# Fitting a nanobody to a phosphopantetheine attachment site

How does a protein grip a patch where greasy and polar side chains sit side by side? Covering leucines and isoleucines sheds water favorably, but burying a serine or lysine without a partner has a cost. Our target, a phosphopantetheine attachment site from Oscillospiraceae, poses this problem on a surface of helices and loops.

The target sequence: MVNKDIEIIIEKVKEIIVDVADFELNVNDIQNGKDSIKNLGLNSLGIIRMLVGIEKEFDVEIDLEETESDILASVEQLSLHILNLKHDL

The starting binder, a 119-residue nanobody: QVQLQESGGGLVQAGGSLRLSCAASGSGFKILAMGWYRQAPGKLRELVAAIILDVLILYADSVKGRFTISRDNAKNTVYLQMNSLKAEDTAVYYCNAVVLLRGEVQEYWGQGTQVTVSS

In silico complex, binder last:
């Protein structure tokens, strides 16, 4: 369920994505829903920097062996995953 | 420093197959991702396939079901098996590696290998 914590995480994730993109991208143009990250077309470097940036920003560890690729494809799903990781700490 | 050595390109008939190889050499680095990108004349470079952190595998929609990426971690080598080749697969194929070197994430590119698919 969307709440204030998830909205804060979404905004920070979008800022990280903008920072790692190798092309012009505006936070306000990034969608939240299905495939919102996948459709941006980040390269391998961008994806790795996004994941590193997320782990540093939120002080979490993202285990790709446990994480389905569909979760990494969506801003909303990735942000919910981050929220769950923070609660387990 | 990291060097990427590509091989396996060439001329092939439509419907045929090729296998590309790319070996990363050097010392003091850890591979975070390896993959293949391609660029046809007058077009932007595009992702073909990548293996990220040894578990996440990405393919361009245009090659799914036809191309297979694999990796030999002992040799720091990535392979691209290209089956059912089409004229639109004609391009220079570039190996790409993203590595951790001296605490920094760095990107390296190969020189490229030409793949030409004839009718």
């Amino acid at each position: 369920m969307v709440n204030k914590d998830i909205e804060i995480i979404i905004e920070k994730v979008k800022e990280i994505i903008v920072d790692v993109a190798d092309f012009e991208l505006n936070v306000n143009d990034i969608q939240n829903g299905k495939d919102s990250i996948k459709n941006l077309g980040l390269n391998s470097l961008g994806i790795i920097r996004m994941l590193v940036g997320i782990e540093k920003e939120f002080d979490v560890e993202i285990d790709l062996e446990e994480t389905e690729s569909d979760i990494l494809a969506s801003v909303e799903q990735l942000s919910l995953h981050i929220l769950n990781l923070k609660h387990d700490l | 420093q990291v060097q990427l050595q590509e091989s396996g390109g060439g001329l092939v008939q439509a419907g045929g197959s090729l296998r590309l190889s790319c070996a990363a050499s050097g010392s003091g680095f850890k591979i975070l991702a390896m993959g293949w990108y391609r660029q046809a004349p007058g077009k932007l470079r595009e992702l073909v396939a990548a293996i990220i952190l040894d578990v996440l595998i990405l393919y361009a929609d245009s090659v799914k079901g036809r191309f297979t990426i694999s990796r030999d971690n002992a040799k720091n080598t990535v392979y691209l098996q290209m089956n059912s080749l089409k004229a639109e697969d004609t391009a220079v194929y570039y190996c790409n590696a993203v590595v951790l070197l001296r605490g920094e994430v760095q990107e390296y590119w190969g020189q490229g290998t030409q793949v030409t698919v004839s009718s």

All structures and outcomes here are predictions, with no binding measurements behind them. Numbering runs sequentially along each chain, without an antibody scheme. Substitutions are always in the binder, and each trial modifies the best design so far, the incumbent, which is replaced only when a variant beats it.

## I52N

What happens when an isoleucine in CDR2 becomes asparagine? The modelled interface deteriorates. Binder I52 rests against the target's S44, I47 and I48, whereas the variant has no reliable placement. An amide is probably a poor cover for those helical isoleucines.

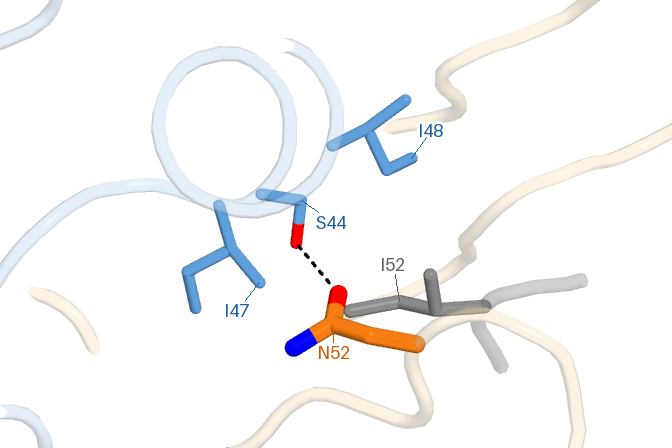
I52N beside target S44, I47 and I48, with the old side chain gray, the new one orange and target residues blue. These views use one predicted model apiece and draw its polar contacts as dashes; the discussion ignores those that don't recur across predictions.

## L32P and A50G

How do proline in CDR1 and glycine in CDR2 fare together? Predicted binding is essentially unchanged. P32 keeps the leucine's contact with target I48 and adds L64, while G50, like alanine, only grazes target S44. The binder shifts, forming a salt bridge from its K30 to target E65 but pulling its I52 off target I48. Gains and losses seem to cancel.

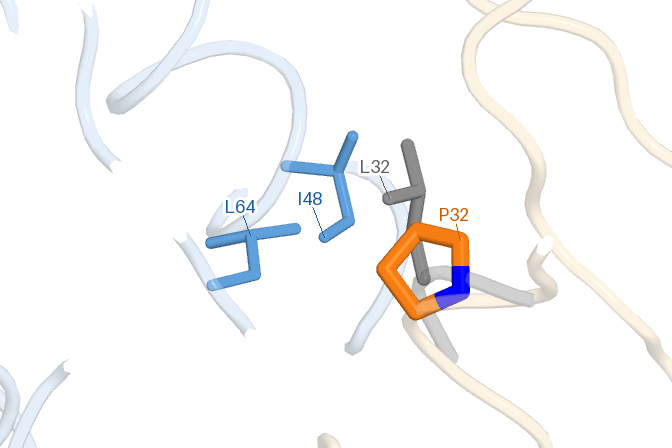
L32P with target I48 and L64, the old binder overlaid on the new pose.

## L32F

Does an aromatic ring at CDR1 position 32 make a difference? The modelled interface holds level. Phenylalanine lies against target I48 as leucine does, and binder L53 now touches that residue too. The extra bulk finds no new partner.

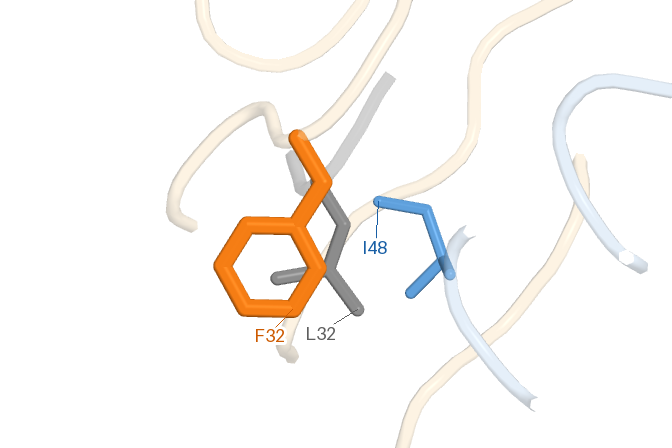
L32F next to target I48.

## L32M and L58V

What about methionine there, with valine at CDR2 position 58? The pair is expected to make little difference. M32 still meets target I48, and V58 gives up the leucine's faint touch on target I47. Framework Y37 loses its hydrogen bond to the backbone of target S44, while binder V105 settles against target R49. The starting design remains the incumbent.

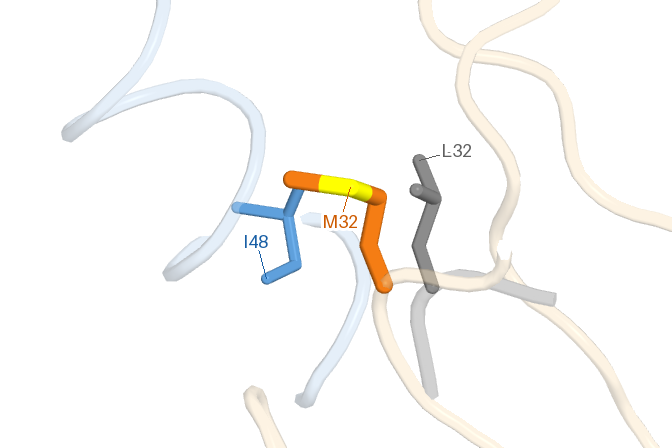
L32M alongside target I48.

## L53F and E107Y

What comes of placing aromatics in both CDR2 and CDR3? This variant is predicted to bind worse. In the incumbent, L53 leans on target L64 and E107 on target L45, but with the rings the docking becomes uncertain. Either could be too bulky, and the trial cannot separate them.

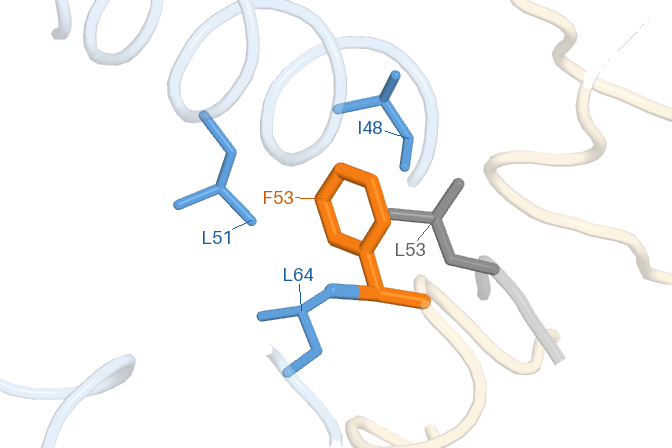
L53F near target I48, L51 and L64.

## L32V and L53I

How does the binder respond when leucines in CDR1 and CDR2 become beta-branched? The modelled interface improves, giving a new incumbent. V32 retains target I48, and I53 reaches target L72 as well as L64. Binder L56 also gains target I47, although binder V55 leaves L64 and E65. Branching near the backbone may seat the loops better on this nonpolar surface, though this trial cannot divide the credit.

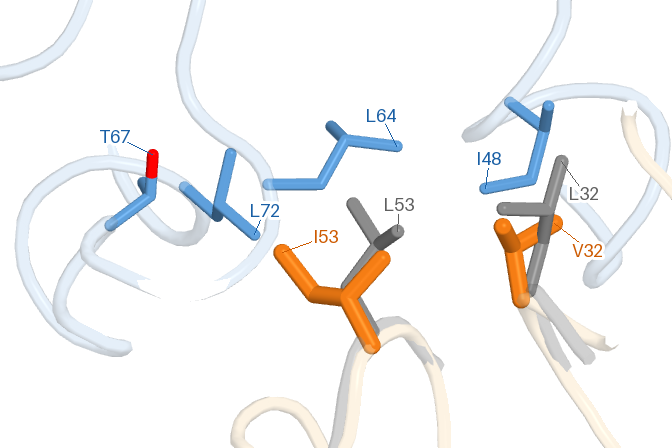
L32V and L53I with target I48, L64, T67 and L72, the old binder overlaid on the new pose.

## L56F

What does phenylalanine do at CDR2 position 56? It is expected to help, and it is carried forward. Leucine already contacts the target's K38, I47 and L72, and the ring keeps these while extending to I37. Binder I53 also picks up target L51. A broad, flat side chain plausibly suits this patch of aliphatic residues and a lysine's hydrocarbon stem.

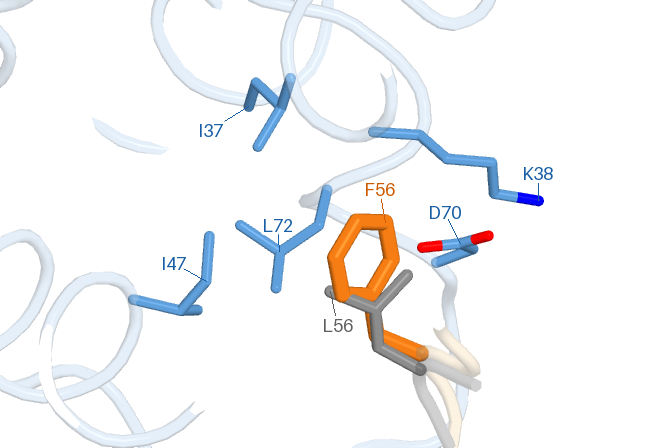
L56F among target I37, K38, I47, D70 and L72.

## V55G and L58Y

How do glycine and tyrosine fare on either side of that ring? The modelled interface deteriorates sharply. Binder V55 had rested on target T67 and binder L58 on target K38, but now no dependable complex emerges. Glycine may loosen CDR2, or tyrosine may crowd the target.

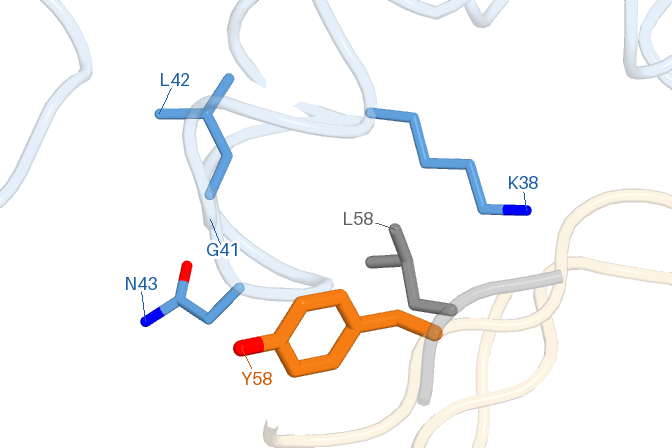
L58Y near target K38, G41, L42 and N43.

## F56M and L100Y

What follows from methionine at 56 and tyrosine in CDR3? Predicted binding worsens. M56 keeps the target's K38 and I47 but lets go of I37 and L72. Where L100 only brushed the surface, Y100 lies on target V52 and hydrogen-bonds to target E55. Those gains apparently do not make up for losing the ring, though neither substitution is tested alone.

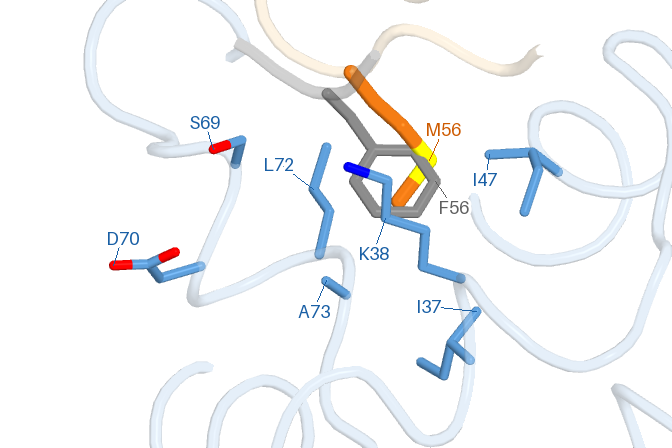
F56M with target residues including I37, K38, I47 and L72.

## V55Y and F56W

What is the effect of adjacent large aromatics in CDR2? They are expected to hurt. Y55 trades valine's packing on target T67 for hydrogen bonds to the target backbone at L64 and T67, and touches S69. W56 gains target A73 but loses I37, while binder I53 comes away from target L51 and L72. The added bulk may displace the loop from its nonpolar seat.

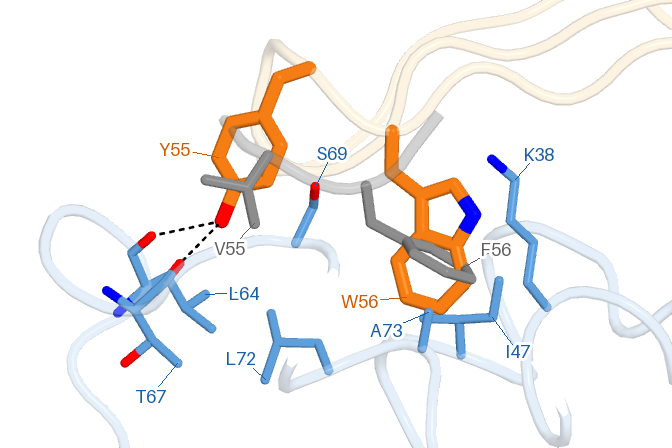
V55Y and F56W amid target K38, I47, L64, T67, S69, L72 and A73.

## V32L

Does returning position 32 to leucine matter now? The reversion is predicted to bind worse. In the incumbent, V32 touches target I48 and L64, while leucine keeps only I48. Binder I53 again loses target L51 and L72. This isolates a benefit of valine in the present background, perhaps through the seating of CDR2. Size alone is an incomplete explanation, since phenylalanine and methionine matched leucine earlier.

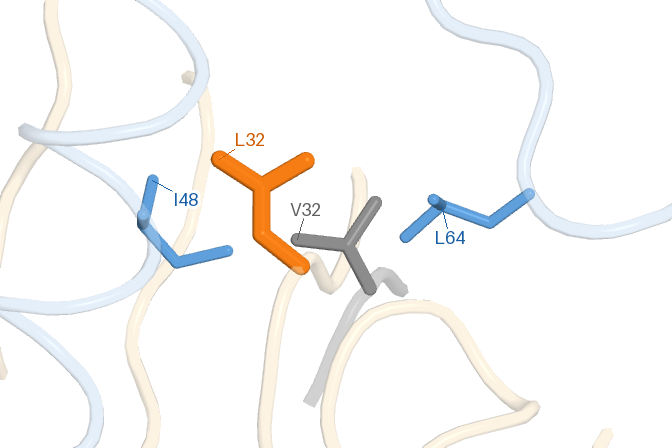
V32L beside target I48 and L64.

## I52K

How does lysine fare at CDR2 position 52? The modelled interface deteriorates severely. Isoleucine covers the target's S44, I47 and I48, and with lysine the binder finds no convincing position. Those residues offer no counter-charge. Together with I52N, this suggests that the position needs a nonpolar side chain.

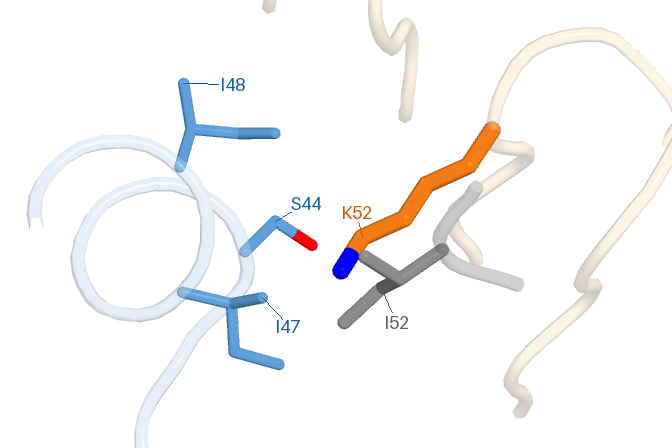
I52K facing target S44, I47 and I48.

## K30H and A50E

What about histidine in CDR1 with glutamate in CDR2? The combination is expected to hurt. H30 only skims target E65, where lysine had packed. E50 turns alanine's light touch on target S44 into hydrogen bonds to its side chain and backbone. However, binder I52 loses target I48 and binder F56 loses target L72. The new bonds may not repay the lost packing and the cost of burying a carboxylate.

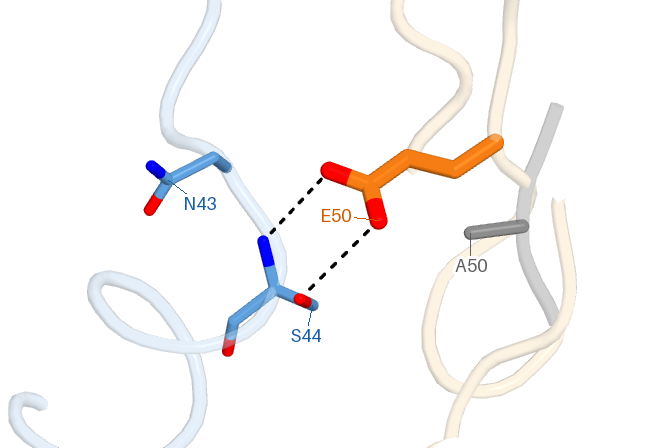
A50E next to target N43 and S44.

## I57N and V98P

What happens with asparagine in CDR2 and proline in CDR3? The variant is predicted to bind far worse, and its placement is unreliable. Binder I57 hardly meets target K38, whereas V98 sits against the target's S44, L45 and I48. Proline could disrupt that contact by removing a backbone hydrogen-bond donor, but I57N may also contribute.

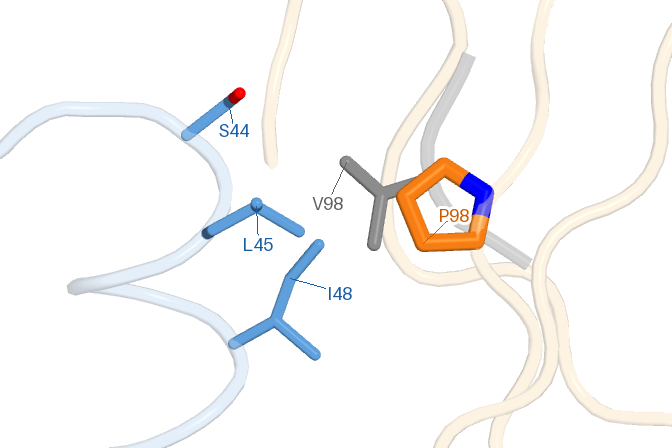
V98P near target S44, L45 and I48.

## I53H and E107M

How does the design take histidine at 53 and methionine at 107? Predicted binding worsens greatly, with no trustworthy arrangement of the chains. Binder I53 nestles among the target's L51, L64, T67, I71 and L72, while E107 by now just brushes target L45. A polar ring in that largely greasy hollow is the likelier cause, although it is not isolated.

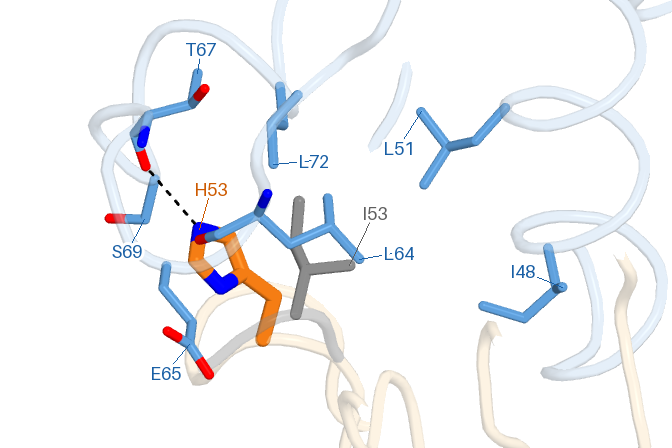
I53H with target residues including I48, L51, L64, T67 and L72.

## I52V and V105A

What does trimming a side chain in each of CDR2 and CDR3 do? The modelled interface improves, and both substitutions join the incumbent. Binder V52 preserves isoleucine's contacts with target S44, I47 and I48. A105 gives up valine's packing on target I48 and only grazes the helix, while binder L58 gains target N43. Smaller side chains might allow a closer approach, but the contacts do not clearly explain the gain.

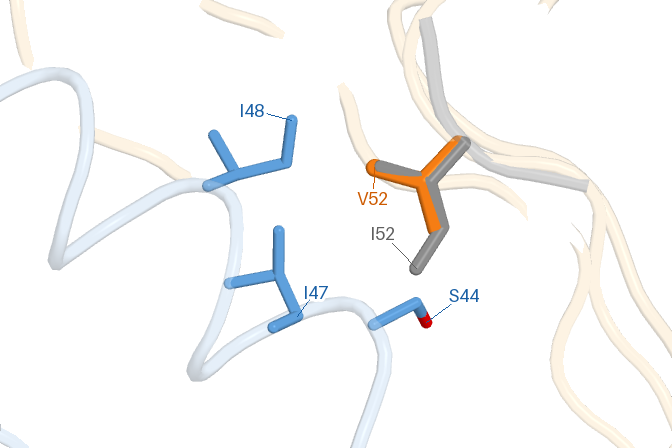
I52V against target S44, I47 and I48.

## D54P and V55H

How do proline and histidine fare side by side in CDR2? The pair is expected to help and is kept. Aspartate hovered near target E65, a like charge, whereas P54 lies against both L64 and E65. H55 has no persistent partner, where valine touched target D70. Framework Y37 gains a hydrogen bond to target N43, though binder V52 loses target I48. Removing repulsion and stiffening the loop are plausible reasons, but proline's share is untested.

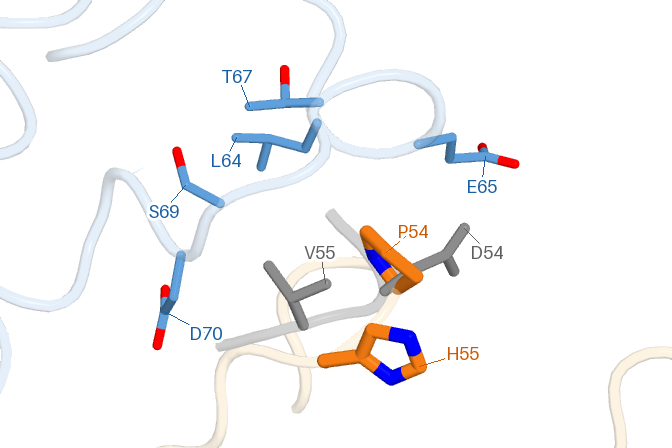
D54P and V55H near target L64, E65, T67, S69 and D70.

## A33Y and L58T

What comes of tyrosine in CDR1 and threonine in CDR2? This design is predicted to bind much worse, and its docking is left in doubt. Binder A33 lightly touches target S44 and I48, so tyrosine may lack room. Threonine could also forfeit L58's packing on target K38 and N43. Either might be responsible.

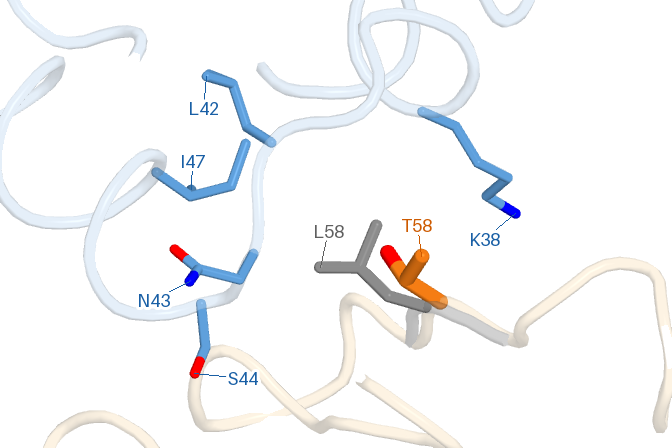
L58T with target K38, L42, N43, S44 and I47, the variant overlaid on the earlier design's pose.

## The resulting design

The best design overall carries L32V, I52V, L53I, D54P, V55H, L56F and V105A. It is predicted to bind far better than the start, with a confidently modelled interface.

Its sequence: QVQLQESGGGLVQAGGSLRLSCAASGSGFKIVAMGWYRQAPGKLRELVAAIVIPHFILYADSVKGRFTISRDNAKNTVYLQMNSLKAEDTAVYYCNAVVLLRGEAQEYWGQGTQVTVSS

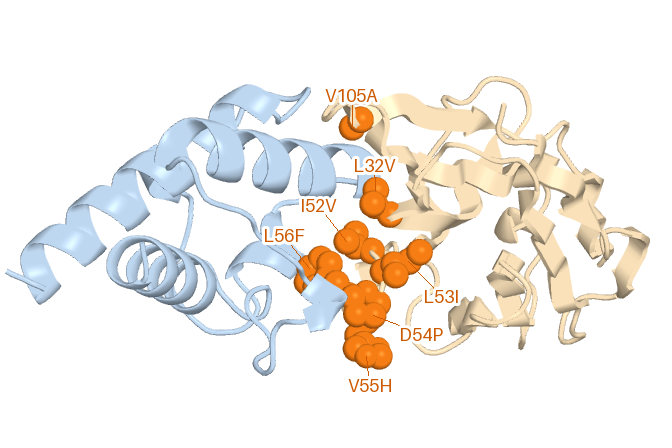
The final complex, with the target pale blue, the binder pale orange and side chains that differ from the start as orange spheres.

## What this target wants

The predictions favor compact nonpolar side chains over the target's S44, L45, I47 and I48, supplied by binder V32, V52 and V98. They favor phenylalanine at binder position 56, spanning the target's I37, K38, I47 and L72, with binder L58 alongside on K38 and N43. Near target L64 and E65, the preferred designs carry isoleucine at 53 and proline at 54, though both arrived with another substitution and I53 is not a prominent contact in the final model.

Polar groups complete the modelled interface: binder Y37 hydrogen-bonds to target N43, and binder E104 forms a salt bridge with target K56. Neither binder residue was varied.

The models argue most directly against asparagine or lysine at binder position 52 and, in the improved background, leucine at 32. Paired trials also caution against rings at 33, 53 or 58, proline at 98, and methionine or tryptophan at 56. Above all, they favor preserving nonpolar packing over trading it for new hydrogen bonds.